# Side-chain choices for a nanobody against HisH

An exposed protein surface sets a binder two chemical tasks. Nonpolar groups must be covered by side chains of matching shape, while polar groups that lose their water need new hydrogen-bond partners. The site considered here, on the imidazole glycerol phosphate synthase subunit HisH of Archaeoglobus fulgidus, poses both, because its strands, loops and helices place aromatic rings among charged and polar groups.

Target sequence: MIAIVNYGVGNLKSISKALETVGAKVSVTSDPEKIKCASGVVFPGVGAFKSAIEKLNLIRDVIDSLEVPILGICLGMQLFATESTEGGVYRGLDYIPGRVVRFPPSVGKVPHMGWNTLKITREAEILDGVESGEFVYFVHSYYMQTDDEFVISKTDYGIDFPSGVERENYIGFQFHPEKSGKVGLRILENFVNIVKR

Starting nanobody: EVQLLESGGGEVQPGGSLRLSCAASGFTISNNPMSWYRQAPGKQREWVSTILSNGYTAYAESVKGRFTISRDNAKNTLYLQMSSLRAEDTAVYYCATIDGEDPDDLLNAKRYWGQGTLVTVKP

Folding the sequences together gives this model.
Amino acid sequence: MIAIVNYGVGNLKSISKALETVGAKVSVTSDPEKIKCASGVVFPGVGAFKSAIEKLNLIRDVIDSLEVPILGICLGMQLFATESTEGGVYRGLDYIPGRVVRFPPSVGKVPHMGWNTLKITREAEILDGVESGEFVYFVHSYYMQTDDEFVISKTDYGIDFPSGVERENYIGFQFHPEKSGKVGLRILENFVNIVKR
Amino acid sequence: EVQLLESGGGEVQPGGSLRLSCAASGFTISNNPMSWYRQAPGKQREWVSTILSNGYTAYAESVKGRFTISRDNAKNTLYLQMSSLRAEDTAVYYCATIDGEDPDDLLNAKRYWGQGTLVTVKP
């Protein structure tokens, strides 16, 4: 059973449906006991950084103790960082050292919204069967800065930013696999396979 | 119905130039990302370049500085200007797009490919 963490806002229907489509049994929950017992955990991409981190901090001891695979999507990836500048300066979970910052005005339109391509920079099981140039769907005004050793894919949007990261049991994507067609479903299927090991 | 038709391939000497075209129908080219790929004999298809709906461009490292992706929205046509061509650029070149602008239907987004155009760089 994969737990999708509910921060109390947003519609989690798309990620739930996508995971079920690739064979997962899912539970959308904020209950720390259900999260503790899950075989895999998803931090979804809904809500604001401040409100999400405040809710996660209420159960920090549970989520810090998780050794199962954890997938962070969009906001969920950003929560892995050391800090974020969204809406102020807030501490993240510090699972992957880094800083979440807004795109500079020089990129043009913000948010970065729509289909863009991935550049695979490192082999990773989560990206099995995914190649450079594949289209995935983005919608974000902030991106994560981190060390190249944690980066598994990058995307160019005026700057070349990390679009995928991995450290230990933490896997994160800035795009929305649940909105990225067959490529997105392949990534989610890979996650389910990692969970089932 | 989305259709993509490449043209402009041919034989060229090393160091030469070619411009590939991809005529699009069934959608407005400026509303979708557009990409070029290539496949050399006996190799997997590889990504070459992408232009986003907002006009931003990206390139594979092997072609940066030599290839330029562009589009003409009035003609609904994608281009790849290739210069400083090398023997390793010999391949069938394909244009591609993904159709899935409806956020509520993104799980059913479909990738579309052209038929390809052959570029041969003579030894």

Numbering runs sequentially along each chain and follows no antibody scheme. Structures and outcomes alike come from a prediction model's assessment of the interface, with nothing measured in the laboratory.

At the outset, the nanobody's CDR1 and CDR3 loops cover target W115 and F135, CDR2 lies against target N116, T117 and D156 to G158, and the framework meets target G133. Every mutation is in the binder, and each candidate is built from the running best and compared with it.

## Candidate 1: S35M

The CDR1 mutation S35M ranks far worse than the starting design. Serine only grazes target T117 and F135, and with methionine the model cannot place the binder reliably. A light contact need not mean spare room, and the longer side chain may not fit here.

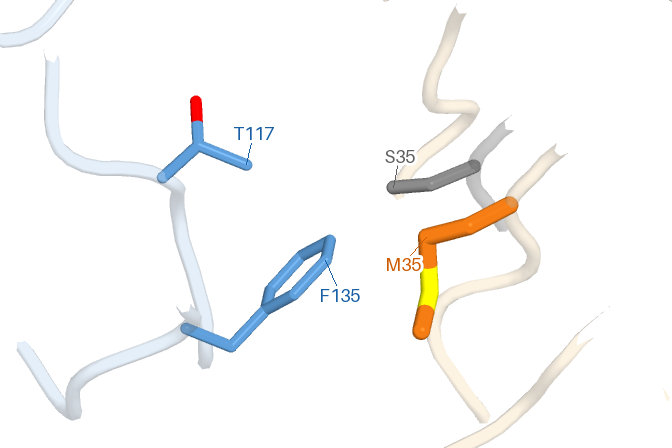
S35M beside target T117 and F135, with the old side chain gray, the new one orange and target residues blue. Only one of the repeated predictions is pictured each time, with dashes for its possible hydrogen bonds; the text follows the consensus of the predictions, so the two can differ.

## Candidate 2: T97E

T97E, in CDR3, also ranks far worse. Threonine sits at the fringe of target F135, and the variant has no dependable predicted complex. A plausible cause is the cost of stripping water from a carboxylate next to a nonpolar ring.

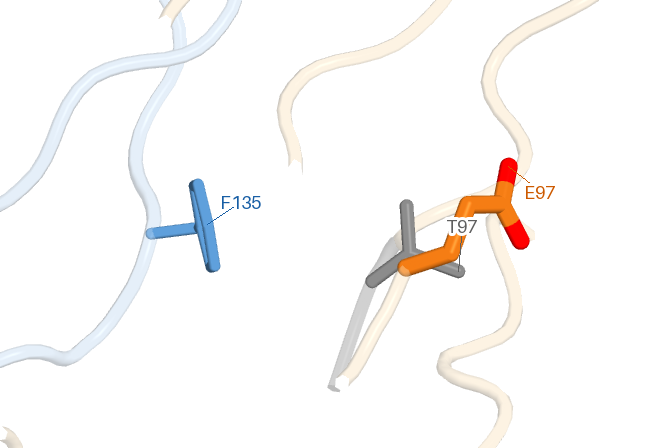
T97E shown with target F135.

## Candidate 3: N54L+G100I

Combining N54L in CDR2 with G100I in CDR3 gives a candidate that ranks worse. Binder N54 forms a hydrogen bond to target Y157 that a leucine side chain cannot make, while binder G100 brushes target W115. The variant's placement is uncertain, and either the loss of the amide or the bulk of isoleucine could be responsible.

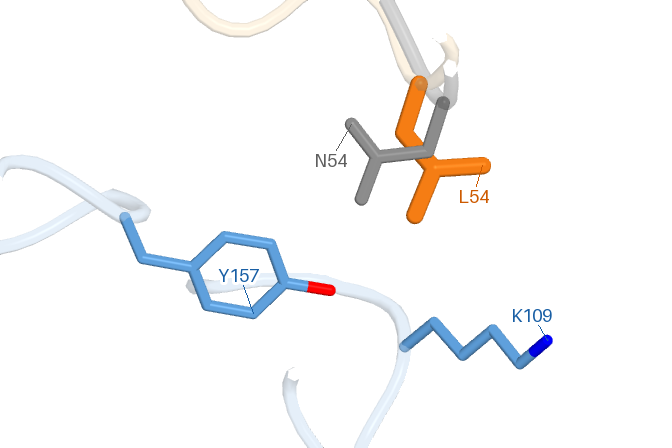
N54L near target K109 and Y157.

## Candidate 4: Y56T

With Y56T in CDR2, the ranking is about the same. Tyrosine hydrogen-bonds to the backbone of target V107 and G108 and rests against V107, Y157 and G158. Threonine retains only the Y157 contact, and a backbone hydrogen bond between binder L106 and target G181 also disappears. These interactions seem dispensable in this setting, but with no gain, the running best keeps tyrosine.

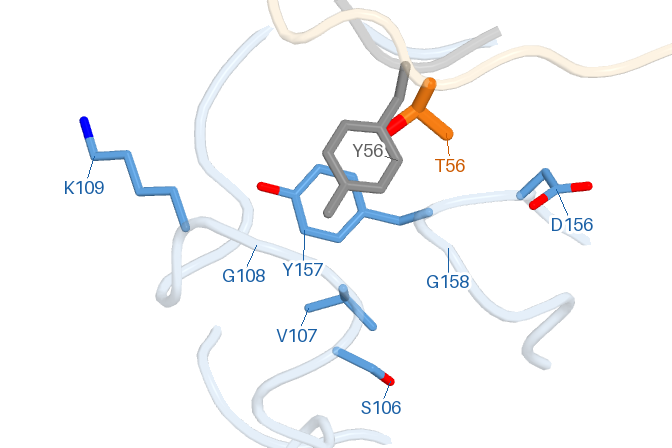
Y56T among target S106 to K109 and D156 to G158.

## Candidate 5: I98W

The candidate carrying I98W in CDR3 ranks far worse. Isoleucine nestles against target W115 and F135, whereas tryptophan leaves the model without a trustworthy arrangement. Both residues are hydrophobic, so the likelier difficulty is shape: a broad, rigid indole may not fit where a compact branched chain does.

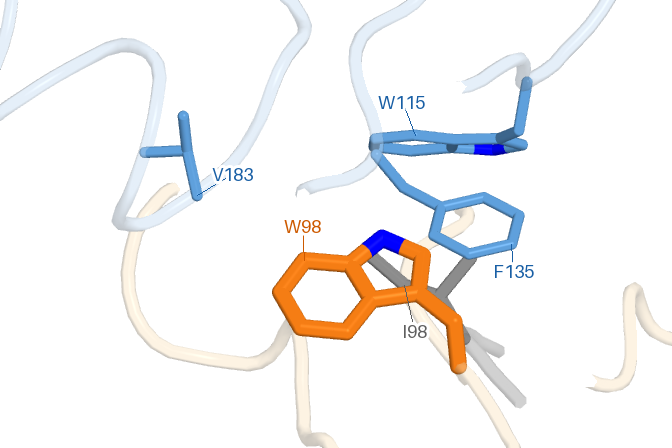
I98W with target W115, F135 and V183.

## Candidate 6: G100A

G100A, in CDR3, ranks far better and becomes the running best. Contacts do not explain this, since glycine skims target W115 and alanine has no persistent target partner. Alanine restricts backbone freedom and may steady the loop at little cost in space. The bulkier isoleucine was tried here only alongside N54L, so its own effect is unknown.

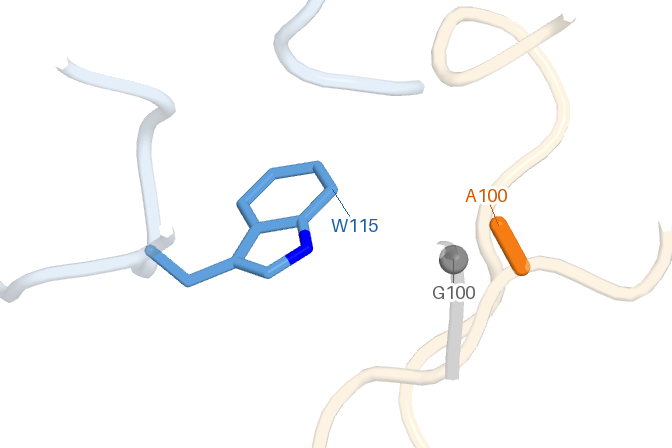
G100A near target W115.

## Candidate 7: T50R+L107D

Together, T50R in CDR2 and L107D in CDR3 rank far worse. Arginine preserves threonine's contact with target T117 and adds hydrogen bonds to target N116 and the D156 backbone. Aspartate, however, gives up leucine's contacts with target A18, E178 and L185.

Elsewhere, binder A100 meets target W115, binder P103 meets target Y137, and binder D104 forms a salt bridge with target K179. Binder P33, W47 and L52 lose target W115, K119 and Y157, respectively. Placing an acid at a partly nonpolar, partly acidic patch is probably costly, although the arginine may share the blame.

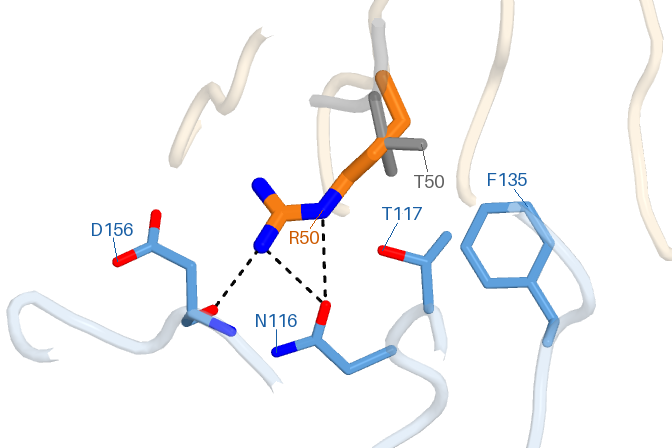
T50R with target N116, T117, F135 and D156.

## Candidate 8: A96S

A96S, at the base of CDR3, leaves the ranking essentially unchanged and is not kept. Both residues make only glancing contact with target F135, so the added hydroxyl appears to offer the interface little.

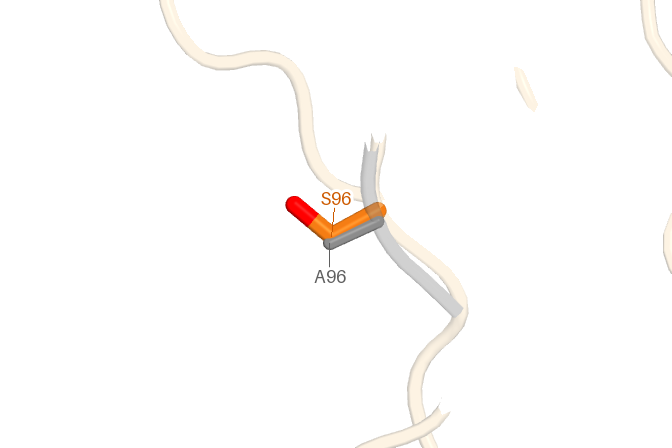
A96S, with no target residue near enough to be drawn.

## Candidate 9: A58R

Introducing A58R in CDR2 makes the design rank worse. Arginine maintains alanine's contact with target D156 and adds a hydrogen bond to target T117. Meanwhile, binder Y37 loses its packing against target G133, and binder W47 parts from target K119. Accommodating the large guanidinium group may cost more than the new bond returns.

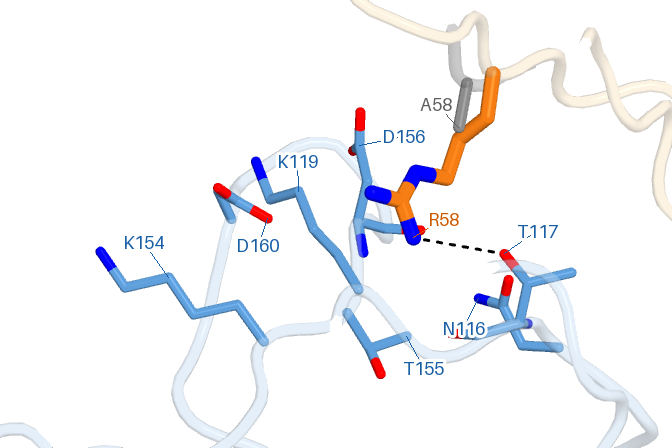
A58R amid target residues including N116, T117, K119 and D156.

## Candidate 10: I98Y+L107P

The CDR3 pair I98Y+L107P ranks far worse. The original isoleucine lies against target W115 and F135 and the leucine against target A18, E178 and L185, but no reliable complex emerges for their replacements. Tyrosine may crowd the aromatic patch, and proline may distort the loop. Their effects cannot be separated.

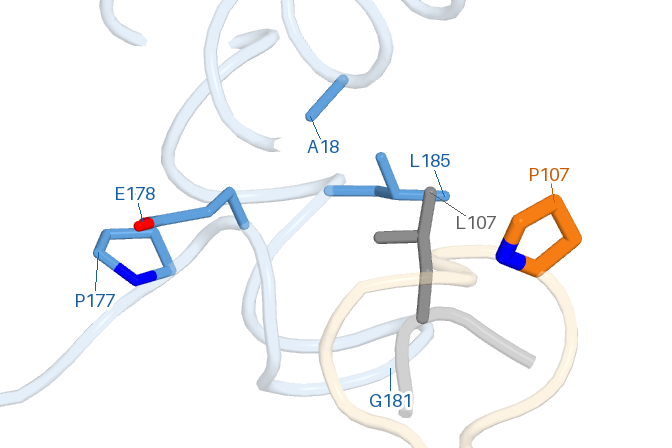
L107P overlaid on the earlier design's pose, with target A18, P177, E178, G181 and L185.

## Candidate 11: A58K+D99I

A58K in CDR2 with D99I in CDR3 ranks better, and both mutations join the running best. Lysine still touches target D156 and adds hydrogen bonds to its backbone and to target N116 and T117, although binder W47 loses target K119. Its compact amine may suit this polar cluster better than arginine's broad tip. Binder position 99 has no lasting target contact before or after, but removing its charge could affect the loop, so neither mutation earns sole credit.

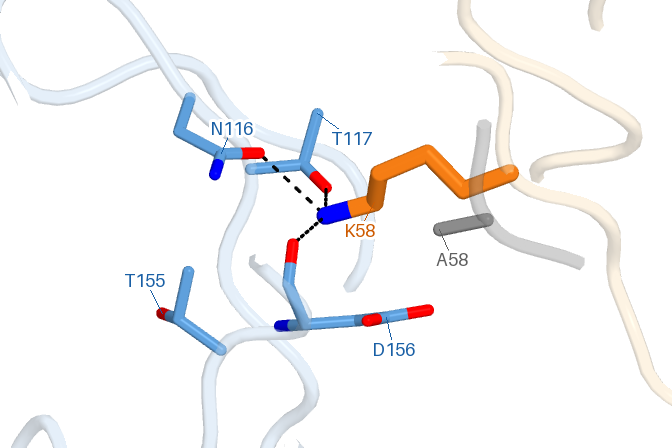
A58K beside target N116, T117, T155 and D156.

## Candidate 12: D105F

The CDR3 mutation D105F ranks worse. Aspartate scarcely reaches target K17, whereas phenylalanine leans against it. The backbone hydrogen bond between binder L106 and target G181 is lost, but that also happened with Y56T without a penalty. Removing a negative charge near lysine, or altering the loop's shape, may matter more.

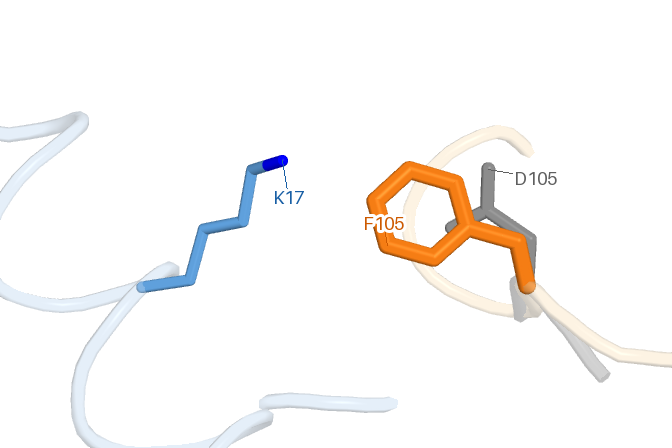
D105F next to target K17.

## Candidate 13: K58Y

With K58Y in CDR2, the candidate ranks far worse. Like lysine, tyrosine hydrogen-bonds to target N116 and T117 and touches D156. It also presses against N116, and its backbone partner switches from target D156 to T117. These contacts hardly explain so large a drop, which may reflect a rigid ring replacing a flexible, positive side chain near an acid.

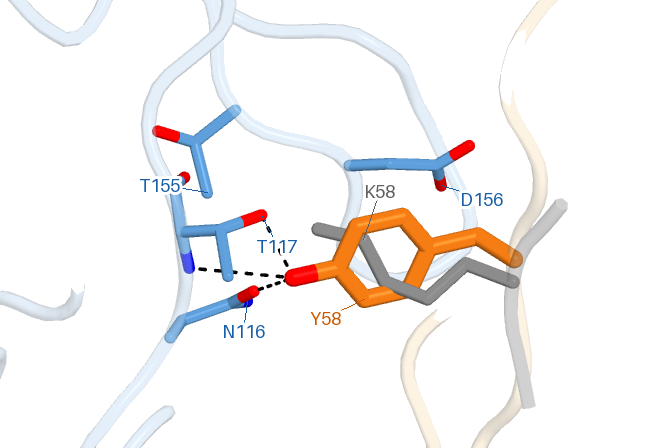
K58Y with target N116, T117, T155 and D156.

## Candidate 14: S35R

S35R, in CDR1, ranks far worse than the running best. Where serine lightly met target T117 and F135, arginine lies against target G133 and F135 and hydrogen-bonds to the G133 backbone. Binder Y37 loses its own bond to that backbone, while binder W47 and T50 lose target G133 and T117, respectively. Taken with S35M, this suggests that long side chains here displace their neighbours.

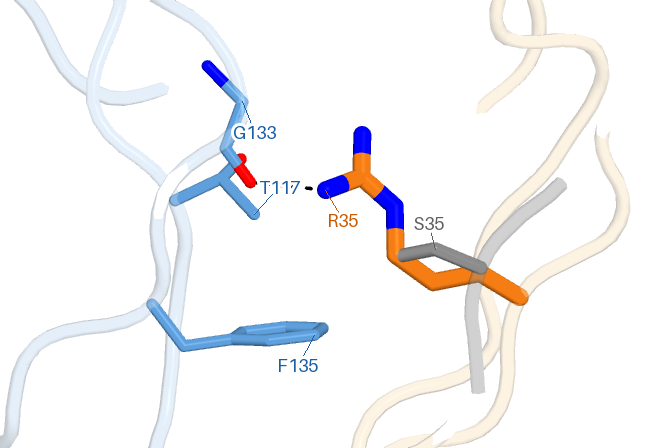
S35R among target T117, G133 and F135.

## Candidate 15: K58H

Making K58H in CDR2 yields a design that ranks worse. Histidine keeps a hydrogen bond to target N116 and touches T117 and D156, but lacks lysine's bonds to those last residues. New contacts of binder S35 with target F135 and binder W47 with target K119 do not make up the difference. The shorter, mostly neutral histidine probably matches this cluster less well.

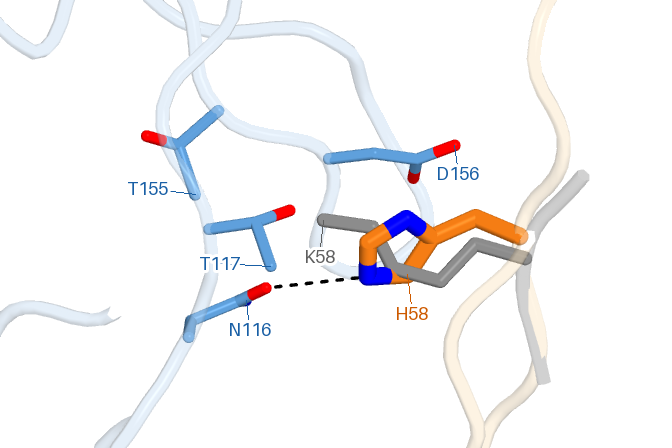
K58H near target N116, T117, T155 and D156.

## Candidate 16: R111N

R111N, in CDR3, ranks better and is carried forward. Arginine forms a salt bridge with target E134 and rests on target F135, while asparagine makes only faint contact with target F135 and K182. The contacts do not account for the gain, though an exposed salt bridge often contributes little because water competes for both charges.

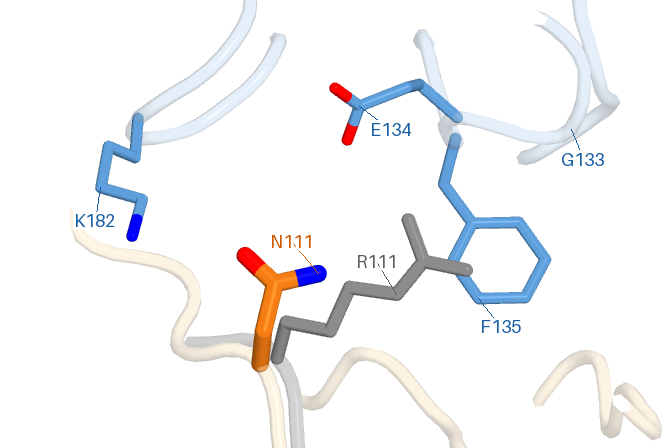
R111N with target G133, E134, F135 and K182.

## The design with A58K+D99I+G100A+R111N

Candidate 16 is the best overall. It ranks far better than the starting design, and its interface is predicted with confidence.

Final sequence: EVQLLESGGGEVQPGGSLRLSCAASGFTISNNPMSWYRQAPGKQREWVSTILSNGYTKYAESVKGRFTISRDNAKNTLYLQMSSLRAEDTAVYYCATIIAEDPDDLLNAKNYWGQGTLVTVKP

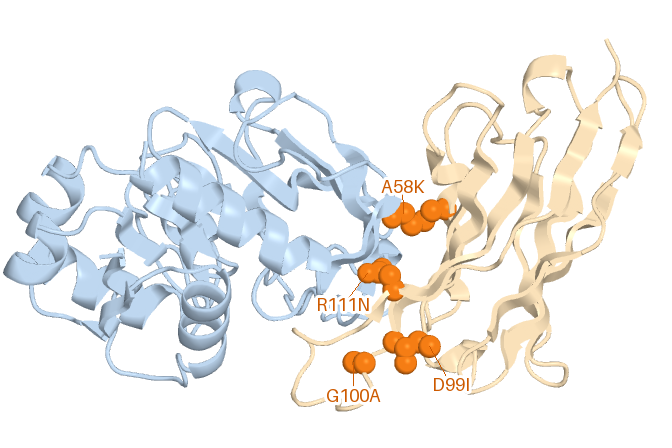
The whole final complex, with the target pale blue, the binder pale orange and side chains that differ from the start as orange spheres.

## What this target asks of a binder

The predictions favor compact nonpolar side chains over the target's aromatic patch. Binder P33 and I98 cover target W115 and F135, with binder A109 also against W115. Binder L106 meets target W115, Y137 and K179 and bonds through its backbone to target G181, while binder L107 covers target A18, E178 and L185.

Hydrogen-bonding groups suit the surrounding polar surface. Binder Y37 bonds to the backbone of target G133, binder N54 to target Y157, and binder Y56 to target D156 and G158, although threonine was tolerated at 56 in the starting design. Binder W47, T50 and L52 supply packing alongside. At binder position 58, facing target N116, T117 and D156, lysine is favored over histidine or tyrosine, and arginine ranks below alanine.

Within CDR3, the predictions favor alanine over glycine at 100 and asparagine over arginine at 111, with little direct contact from either. Isoleucine at 99 is supported only in combination with A58K. The predictions argue against long side chains at binder position 35, glutamate at 97, large aromatics at 98 and phenylalanine at 105, and, from paired mutations only, against aspartate or proline at 107. Overall, they reward side chains that fit among their neighbours more consistently than side chains that simply add contacts.